# Computed interface of a minibinder on prefoldin subunit 1

## The target surface

The binder covers one face of yeast prefoldin subunit 1, built from two of the target's helices. One helix contributes A7, L8, K10, V11, E14, M15, Q18 and K21. The other runs from A93 to I115 and offers K96, K97, H99, Y100, T103, T104, N107, N111 and R114. P5 and P118, in loops, border the site. The surface is therefore mixed: a greasy strip around L8, V11 and M15, a polar stretch at N107 and N111, an aromatic ring at Y100, and several basic side chains.

Target: MSVPPEALQKVLLEMDNQLNKTQSDLSSTNYQLAQIDASLNAIKVSKTNLVRLCNNDERVWQGVGKAFVSDDVSSYLASVSQEEKVMSQSKEALEKKKHYLDTTLNNTLENMARIVNPSKN

The starting binder was a 66-residue minibinder. Its helix 1 lay mostly against the first target helix, while helix 2 reached residues of both, and the loop before helix 1 sat near K97 and Y100.

Starting binder: SPNPFGGDGMMAVAKAAVEVYKENPDDGEVQAILREMMQSNLDLLEEYGDDPDFAELKALLKEALA

Structure prediction before any mutation:
Amino acid sequence: MSVPPEALQKVLLEMDNQLNKTQSDLSSTNYQLAQIDASLNAIKVSKTNLVRLCNNDERVWQGVGKAFVSDDVSSYLASVSQEEKVMSQSKEALEKKKHYLDTTLNNTLENMARIVNPSKN
Amino acid sequence: SPNPFGGDGMMAVAKAAVEVYKENPDDGEVQAILREMMQSNLDLLEEYGDDPDFAELKALLKEALA
Repeated sequence: MSVPPEALQKVLLEMDNQLNKTQSDLSSTNYQLAQIDASLNAIKVSKTNLVRLCNNDERVWQGVGKAFVSDDVSSYLASVSQEEKVMSQSKEALEKKKHYLDTTLNNTLENMARIVNPSKN
Repeated sequence: SPNPFGGDGMMAVAKAAVEVYKENPDDGEVQAILREMMQSNLDLLEEYGDDPDFAELKALLKEALA
């Protein structure tokens, strides 16, 4: 293993800083993706259960002013569907960020290897 | 807000590489290593198209390699 030229030590230091930041950003991005996936799944389950509950209790609700209760459920479903849409857009952006971070990580490691072992073509 | 793709770190590396490249014009080993690295980075960024988050970085690398 040869010692890299002293002039390249500054570049290696910046690459090490970039590597640490990229690894930290990847860890944070993966955590955020896991949180969004859990929230999207919880929304899906809640919507399914609400629809099933409304169908099962339809006859009971008719005697208690069903139109008012149906408006509240409709408002809830619209609100939850909007939240689901916003979360799905955030997920797509985070997946793109993750892809760039994975690519940056691999490129940084390859460049550091090129500096440390320059005899390779 | 911060650049979601980590472009600030890549810019710092590129600026350091360009500085060292310009400061060591007579060191053939340093010149060859840094040119190869800068070209590899530019090729990678070109794969992602005209992303405005990388426009300044691409310009820096293109100027240094010219």

Structures and binding effects in this document are computational inferences, not observations.

## The start of helix 1 and the middle of helix 2

Round 1 tested G9P, at the start of binder helix 1. The mutation was computed to be favorable, and P9 was carried forward. G9 had barely reached the target's Q18, whereas P9 rested against both Q18 and K21. Proline has a side chain where glycine has none, which probably accounts for the added contact. Elsewhere, the binder's L44 gained contact with Y100, while Y48 lost its contact with H99 and its hydrogen bond to T103.

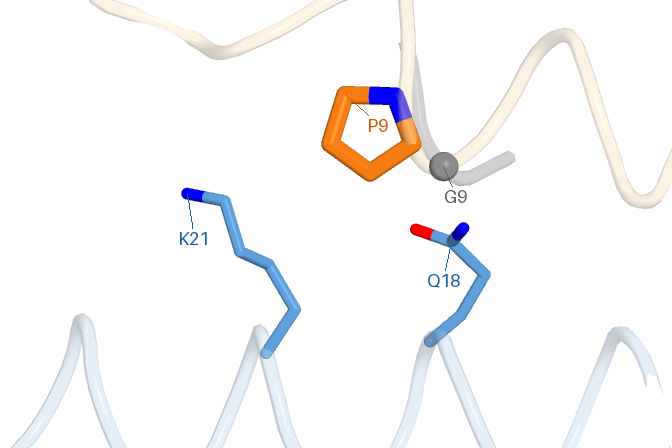
Close-up of G9P, with the old side chain in gray, the new one in orange and target residues Q18 and K21 in blue. These views use one predicted model apiece and draw its polar contacts as dashes; only those that persist from model to model count as bonds in the text.

Round 2 moved to binder helix 2 with V30I, which was computed to be neutral; V30 stayed. The valine touched P5 and L8 of the target, and the isoleucine kept only L8. Both side chains are greasy and similar in size, so a small effect is unsurprising.

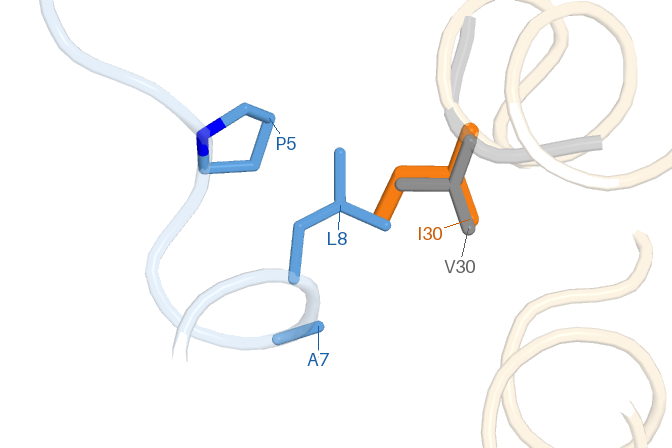
Close-up of V30I beside target residues P5, A7 and L8.

In round 3, L44V shortened a leucine further along helix 2. This too was computed to be neutral, and L44 was retained. Leucine had contacted Y100, T103 and N107; valine held on to T103 and N107 but lost Y100. The shorter side chain remained greasy, which may be why the lost contact cost little in the prediction.

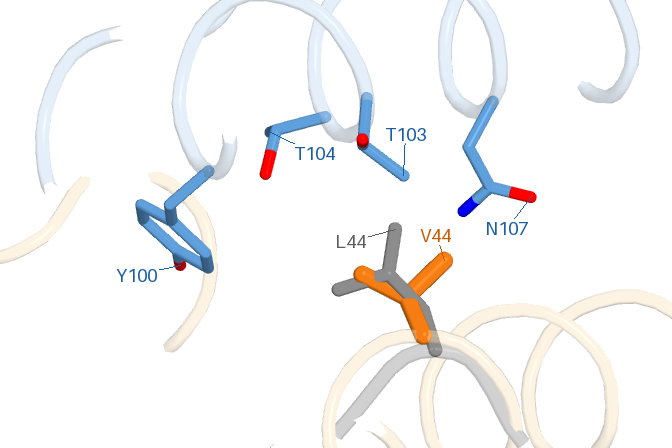
Close-up of L44V beside target residues Y100, T103, T104 and N107.

## The leading loop and the faces of both helices

Round 4 was F5Y, in the loop before helix 1. The prediction showed no clear change, so F5 remained in the running best. Phenylalanine and tyrosine both lay against the target's Y100. The aromatic ring was preserved, and the added hydroxyl brought no new contact.

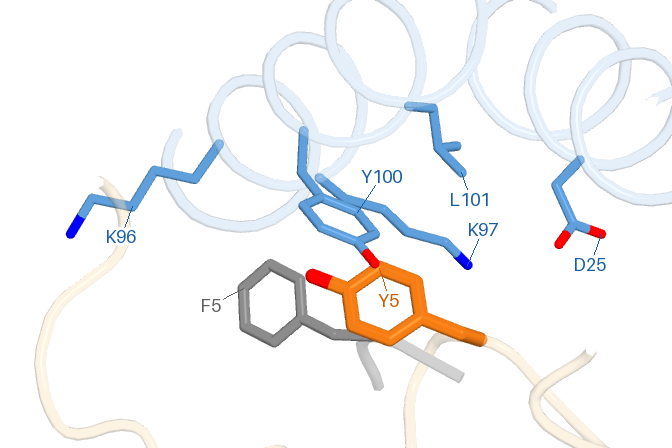
Close-up of F5Y beside target residues D25, K96, K97, Y100 and L101.

Round 5 replaced a charged residue near the start of helix 2 with an aromatic one, E29Y. It was computed to be neutral and was not carried forward. E29 had only grazed P5 and P118, while Y29 lay firmly against both. P4 also gained contact with K97 and Y100. Against that, V30 lost P5, I33 lost P118 and L44 lost Y100, so the gains may simply have been offset.

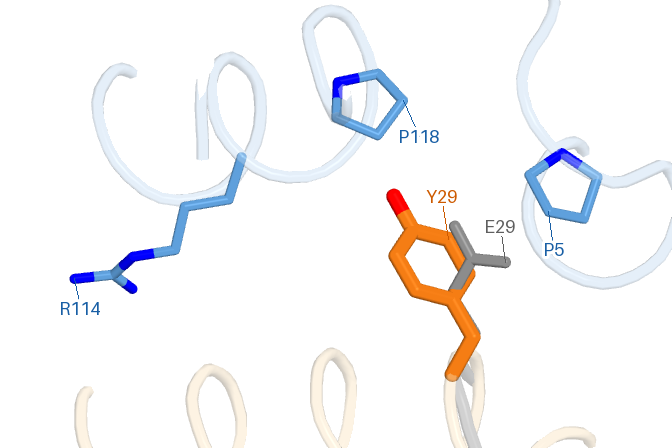
Close-up of E29Y beside target residues P5, R114 and P118.

Round 6 tried A16H, in the middle of helix 1, and was computed to be unfavorable; A16 was kept. The small alanine had sat against the target's V11. The histidine touched K10 and E14 instead, giving up the greasy contact. A larger, more polar side chain was probably a poor match for this spot.

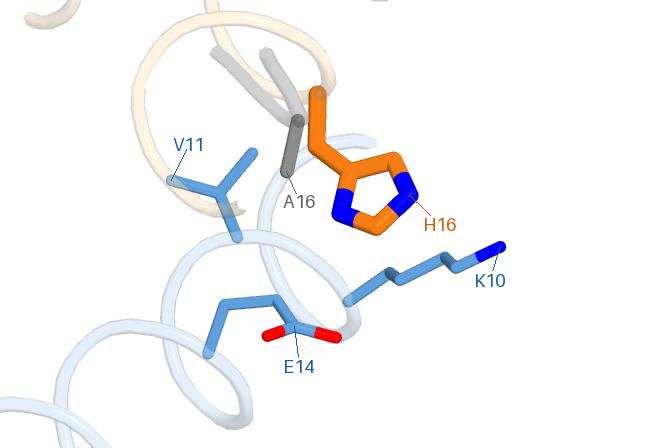
Close-up of A16H beside target residues K10, V11 and E14.

Round 7, V20F, enlarged a greasy residue one turn further along helix 1. It was also computed to be unfavorable, leaving V20 in place. Valine had contacted A7 and V11; phenylalanine contacted A7 and L8, and the whole binder shifted. I33 and L34 both lost L8, and V30 lost P5, while A12 gained E14, E29 gained P118 and I33 gained R114. The likeliest reading is that the extra bulk could not be absorbed without disturbing neighboring greasy contacts.

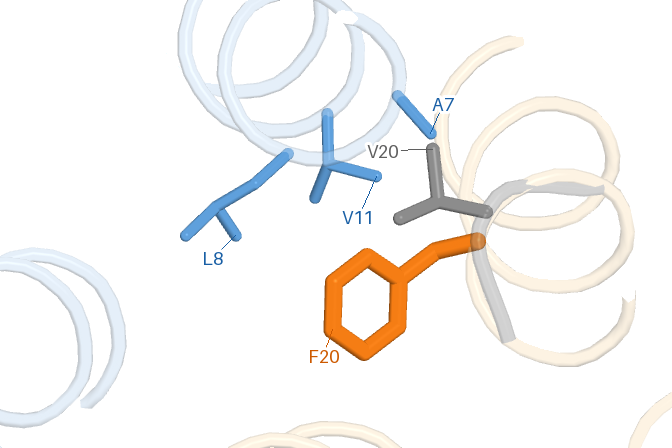
Close-up of V20F beside target residues A7, L8 and V11.

Round 8 made the opposite kind of change on helix 2: M37V, a long side chain for a compact one. The mutation was computed to be favorable, and V37 joined P9 in the running best. M37 had touched V11, M15 and N111, and V37 kept M15 and N111 without V11. The contacts alone do not explain the gain, since one was lost and none was added.

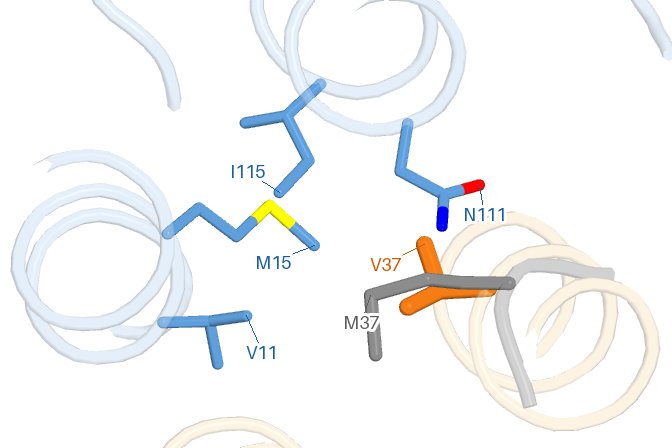
Close-up of M37V beside target residues V11, M15, N111 and I115.

## The leading loop, the asparagine pair and the binder's turns

Round 9 combined three mutations: P4F in the leading loop, N41D on helix 2 and L57V on helix 3. Together they were computed to be favorable, and all three were carried forward. In the running best, P4 had no steady contact with the target. F4 lay against A93 and K97, and its backbone formed a hydrogen bond to K97. D41 kept the hydrogen bonds that N41 had made to N107 and N111. Position 57 touched nothing on the target before or after, and L44 gained contact with T104. The new contacts at F4 are a plausible source of the gain, but the three mutations were never separated.

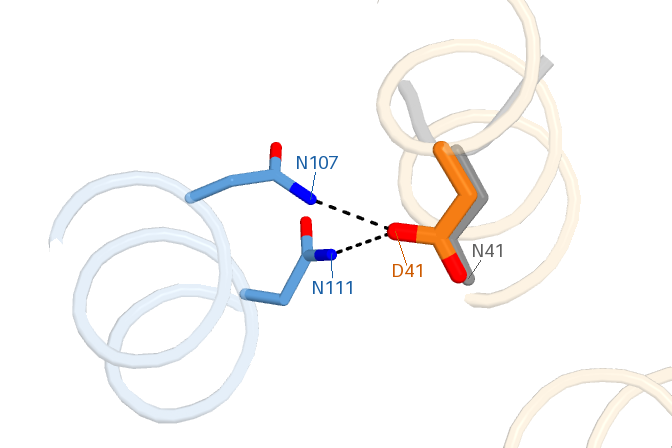
Close-up of N41D beside target residues N107 and N111.

Round 10 was D51E, in the loop after helix 2. It was computed to be neutral, and D51 stayed. Neither side chain had a steady contact with the target, and both are acidic, so little change would be expected.

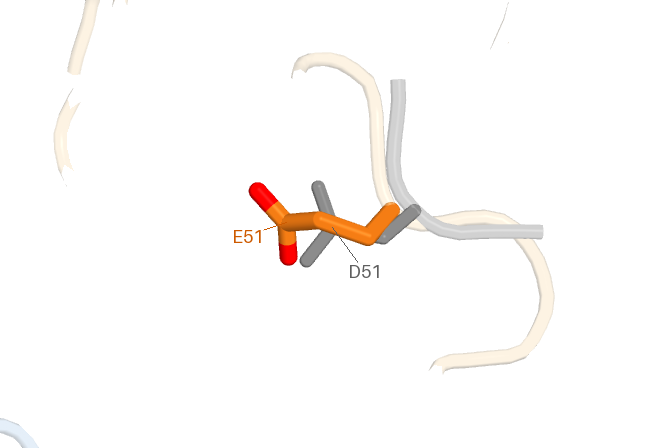
Close-up of D51E, with no target residue close enough to be drawn.

Round 11 altered the loop between helices 1 and 2 with N24H. The computed effect was again neutral, and N24 was retained. Asparagine had barely reached the target's A7, while histidine made fuller contact with it. A7 is small, and a single added contact there may offer little.

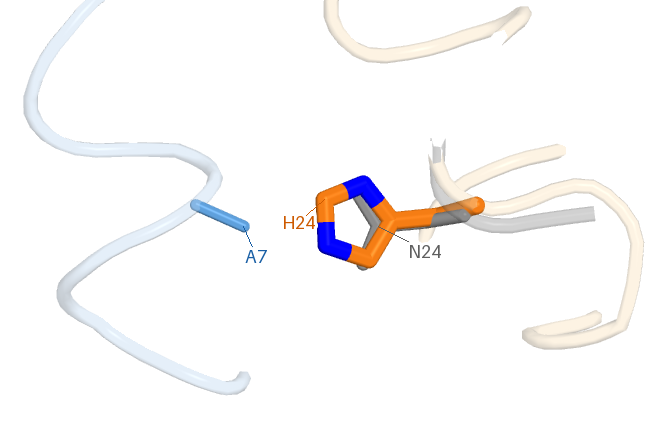
Close-up of N24H beside target residue A7.

## Helix 2 against the second target helix

Round 12 returned to V30I, now alongside F4, P9, V37, D41 and V57. It was computed to be neutral in this setting as well, and V30 was kept. Isoleucine again held L8 and lost P5, and this time the nearby I33 also lost L8. Both side chains are still greasy and close in size, consistent with the small effect.

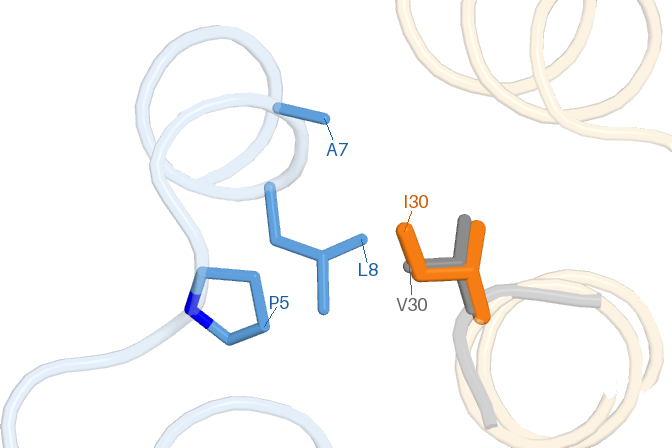
Close-up of V30I in the updated binder, beside target residues P5, A7 and L8.

Round 13 placed a small polar residue at position 44, L44S. This was computed to be unfavorable, so L44 stayed. The leucine had touched Y100, T103, T104 and N107, whereas the serine only grazed T103 and N107. A new hydrogen bond from D8 to Y100 did not make up for it in the prediction. Serine is smaller and more polar than leucine or valine, which suggests that greasy bulk matters here.

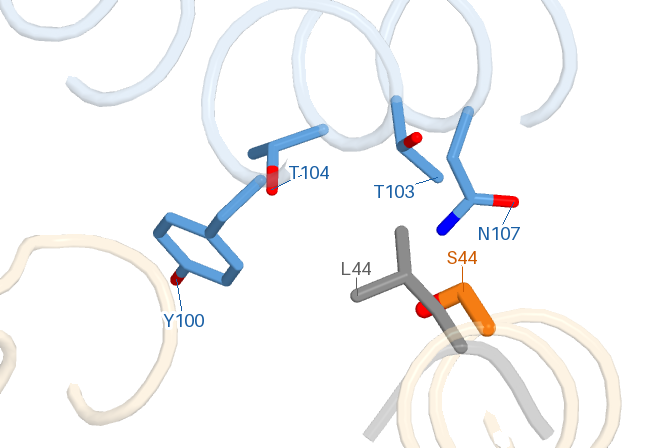
Close-up of L44S beside target residues Y100, T103, T104 and N107.

In round 14, V37S made a similar swap at position 37. Here the outcome was computed to be neutral, and V37 remained. Valine had contacted M15 and N111. Serine kept N111, lost M15 and formed a hydrogen bond to R114, while I33 also gained contact with R114. The polar contact may have compensated for the greasy one.

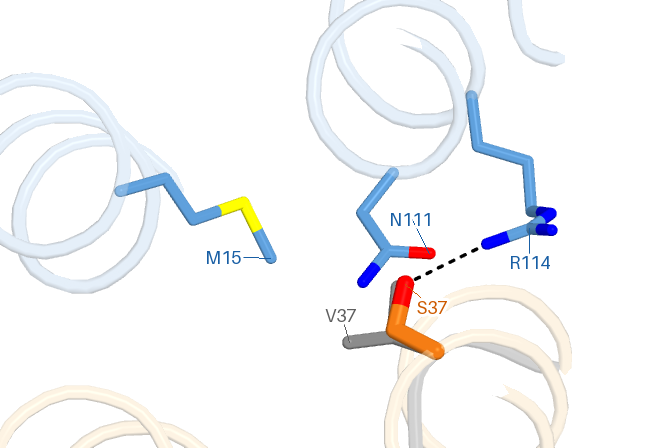
Close-up of V37S beside target residues M15, N111 and R114.

Round 15 changed three residues toward the end of helix 2: S40N, E47D and Y48K. The combination was computed to be strongly unfavorable, and none of it was kept. S40 had hydrogen bonds to N107 and R114; N40 bonded to N107 and N111 and still touched R114. E47 had a hydrogen bond to H99, but the shorter D47 had no steady contact. Y48 had contacted Y100 and formed a hydrogen bond to its backbone, and K48 kept only the contact. F4 lost both A93 and its backbone hydrogen bond to K97, and L44 lost Y100, while V37 gained R114. Placing a positive lysine in a region rich in basic residues may have contributed, but the harm cannot be assigned to one mutation.

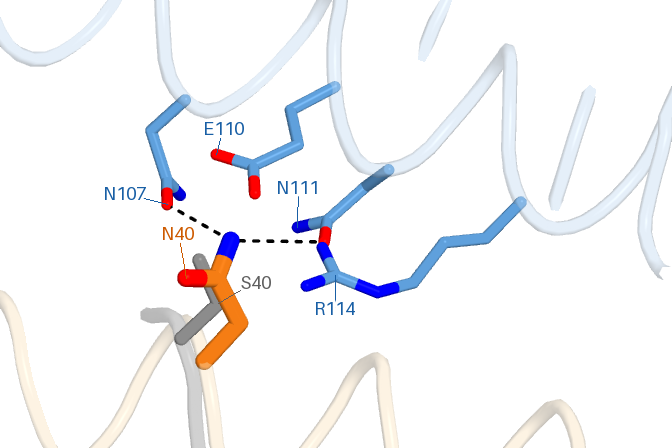
Close-up of S40N beside target residues N107, E110, N111 and R114.

Round 16 joined G7T at the start of helix 1, Y48F on helix 2 and K58I on helix 3. As a set they were computed to be neutral, and the running best was unchanged. Position 7 barely touched Y100 either way, and position 58 had no steady contact. F48 lost the hydrogen bond to the backbone of Y100 but spread over K96, H99, Y100 and T103. The wider aromatic contact may have balanced the lost bond, although the other two mutations could mask an effect.

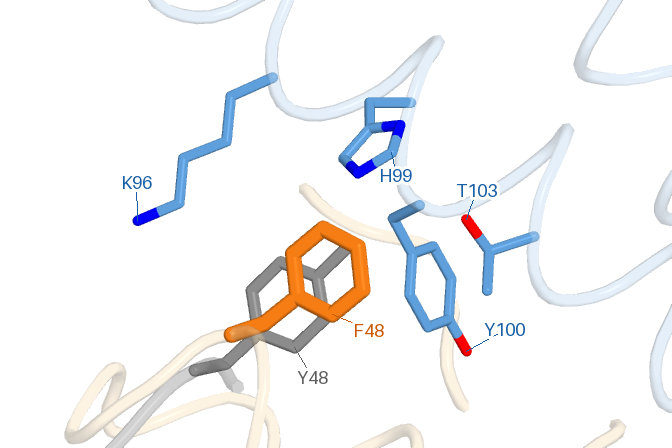
Close-up of Y48F beside target residues K96, H99, Y100 and T103.

## The leading loop and the far side of helix 2

Round 17 tested F5Y again, now next to F4. It was computed to be neutral, and F5 was kept. Phenylalanine had touched K96, K97 and Y100, and tyrosine held K97 and Y100. As before, the aromatic ring was preserved and the hydroxyl formed no listed hydrogen bond.

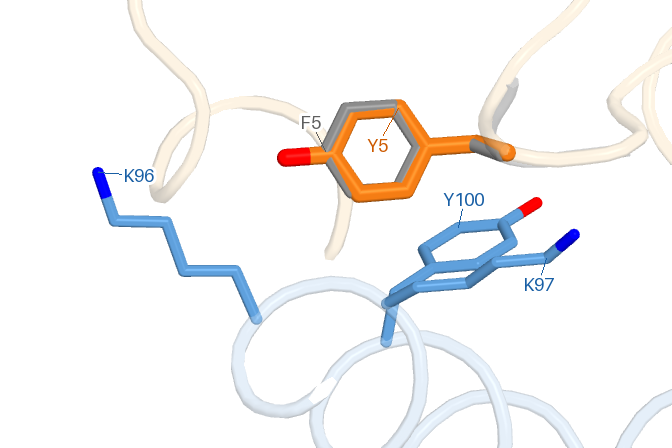
Close-up of F5Y in the updated binder, beside target residues K96, K97 and Y100.

Round 18 combined L34M, D41L and Y48W, all on helix 2. The set was computed to be unfavorable, and the running best stood. M34 kept L8 but exchanged V11 for I115. L41 only grazed N107 and N111, where D41 had formed hydrogen bonds, although S40 picked up bonds to both asparagines, the one to N107 through its backbone. W48 touched H99, Y100 and T103 without the earlier bond to the Y100 backbone. F4 lost A93 and its bond to K97, and F5 lost K97. Putting a greasy leucine before two polar asparagines is one plausible cost, but the mutations were not tested apart.

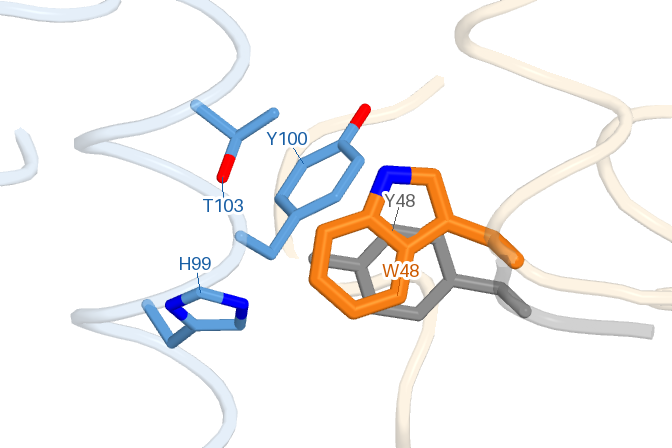
Close-up of Y48W beside target residues H99, Y100 and T103.

## The overall best design

The best design was the one reached in round 9. It carries P4F, G9P, M37V, N41D and L57V, and was computed to be strongly favorable relative to the starting binder. Its interface was predicted with confidence.

Final binder: SPNFFGGDPMMAVAKAAVEVYKENPDDGEVQAILREVMQSDLDLLEEYGDDPDFAEVKALLKEALA

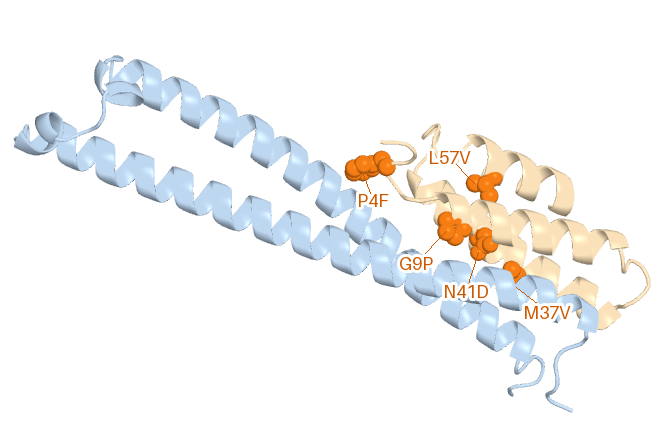
The whole final complex, with the target in pale blue, the binder in pale orange and the side chains that differ from the start as orange spheres.

## What this target wants from a binder

Against the greasy strip around L8, V11 and M15, the predictions favor compact side chains. Alanine at 16 and valine at 20 were each preferred to the one larger replacement tried, histidine and phenylalanine respectively. At 30, valine and isoleucine were interchangeable. At 37, valine was favored over methionine, but serine did as well as valine, so that position does not strictly need a greasy residue.

Near Y100, T103 and N107, position 44 needs greasy bulk: leucine or valine served, and serine did not. An aromatic residue suits position 5, with phenylalanine and tyrosine equivalent. At 48, tyrosine and phenylalanine both look acceptable, while lysine and tryptophan appeared only in unfavorable combinations and remain doubtful.

Facing N107 and N111, a side chain able to form hydrogen bonds seems the better choice at 41. Aspartate came in with a favorable set and leucine with an unfavorable one, so this is suggestive rather than settled. Phenylalanine at 4 is promising for the same limited reason, while proline at 9 was favored on its own.

E19 and E36 formed salt bridges with K10 and R114 in the final model. Neither was varied, but acidic residues are a sensible match for those basic partners. The main things to avoid are added bulk on helix 1 where it meets A7 and V11, and loss of greasy contact at 44.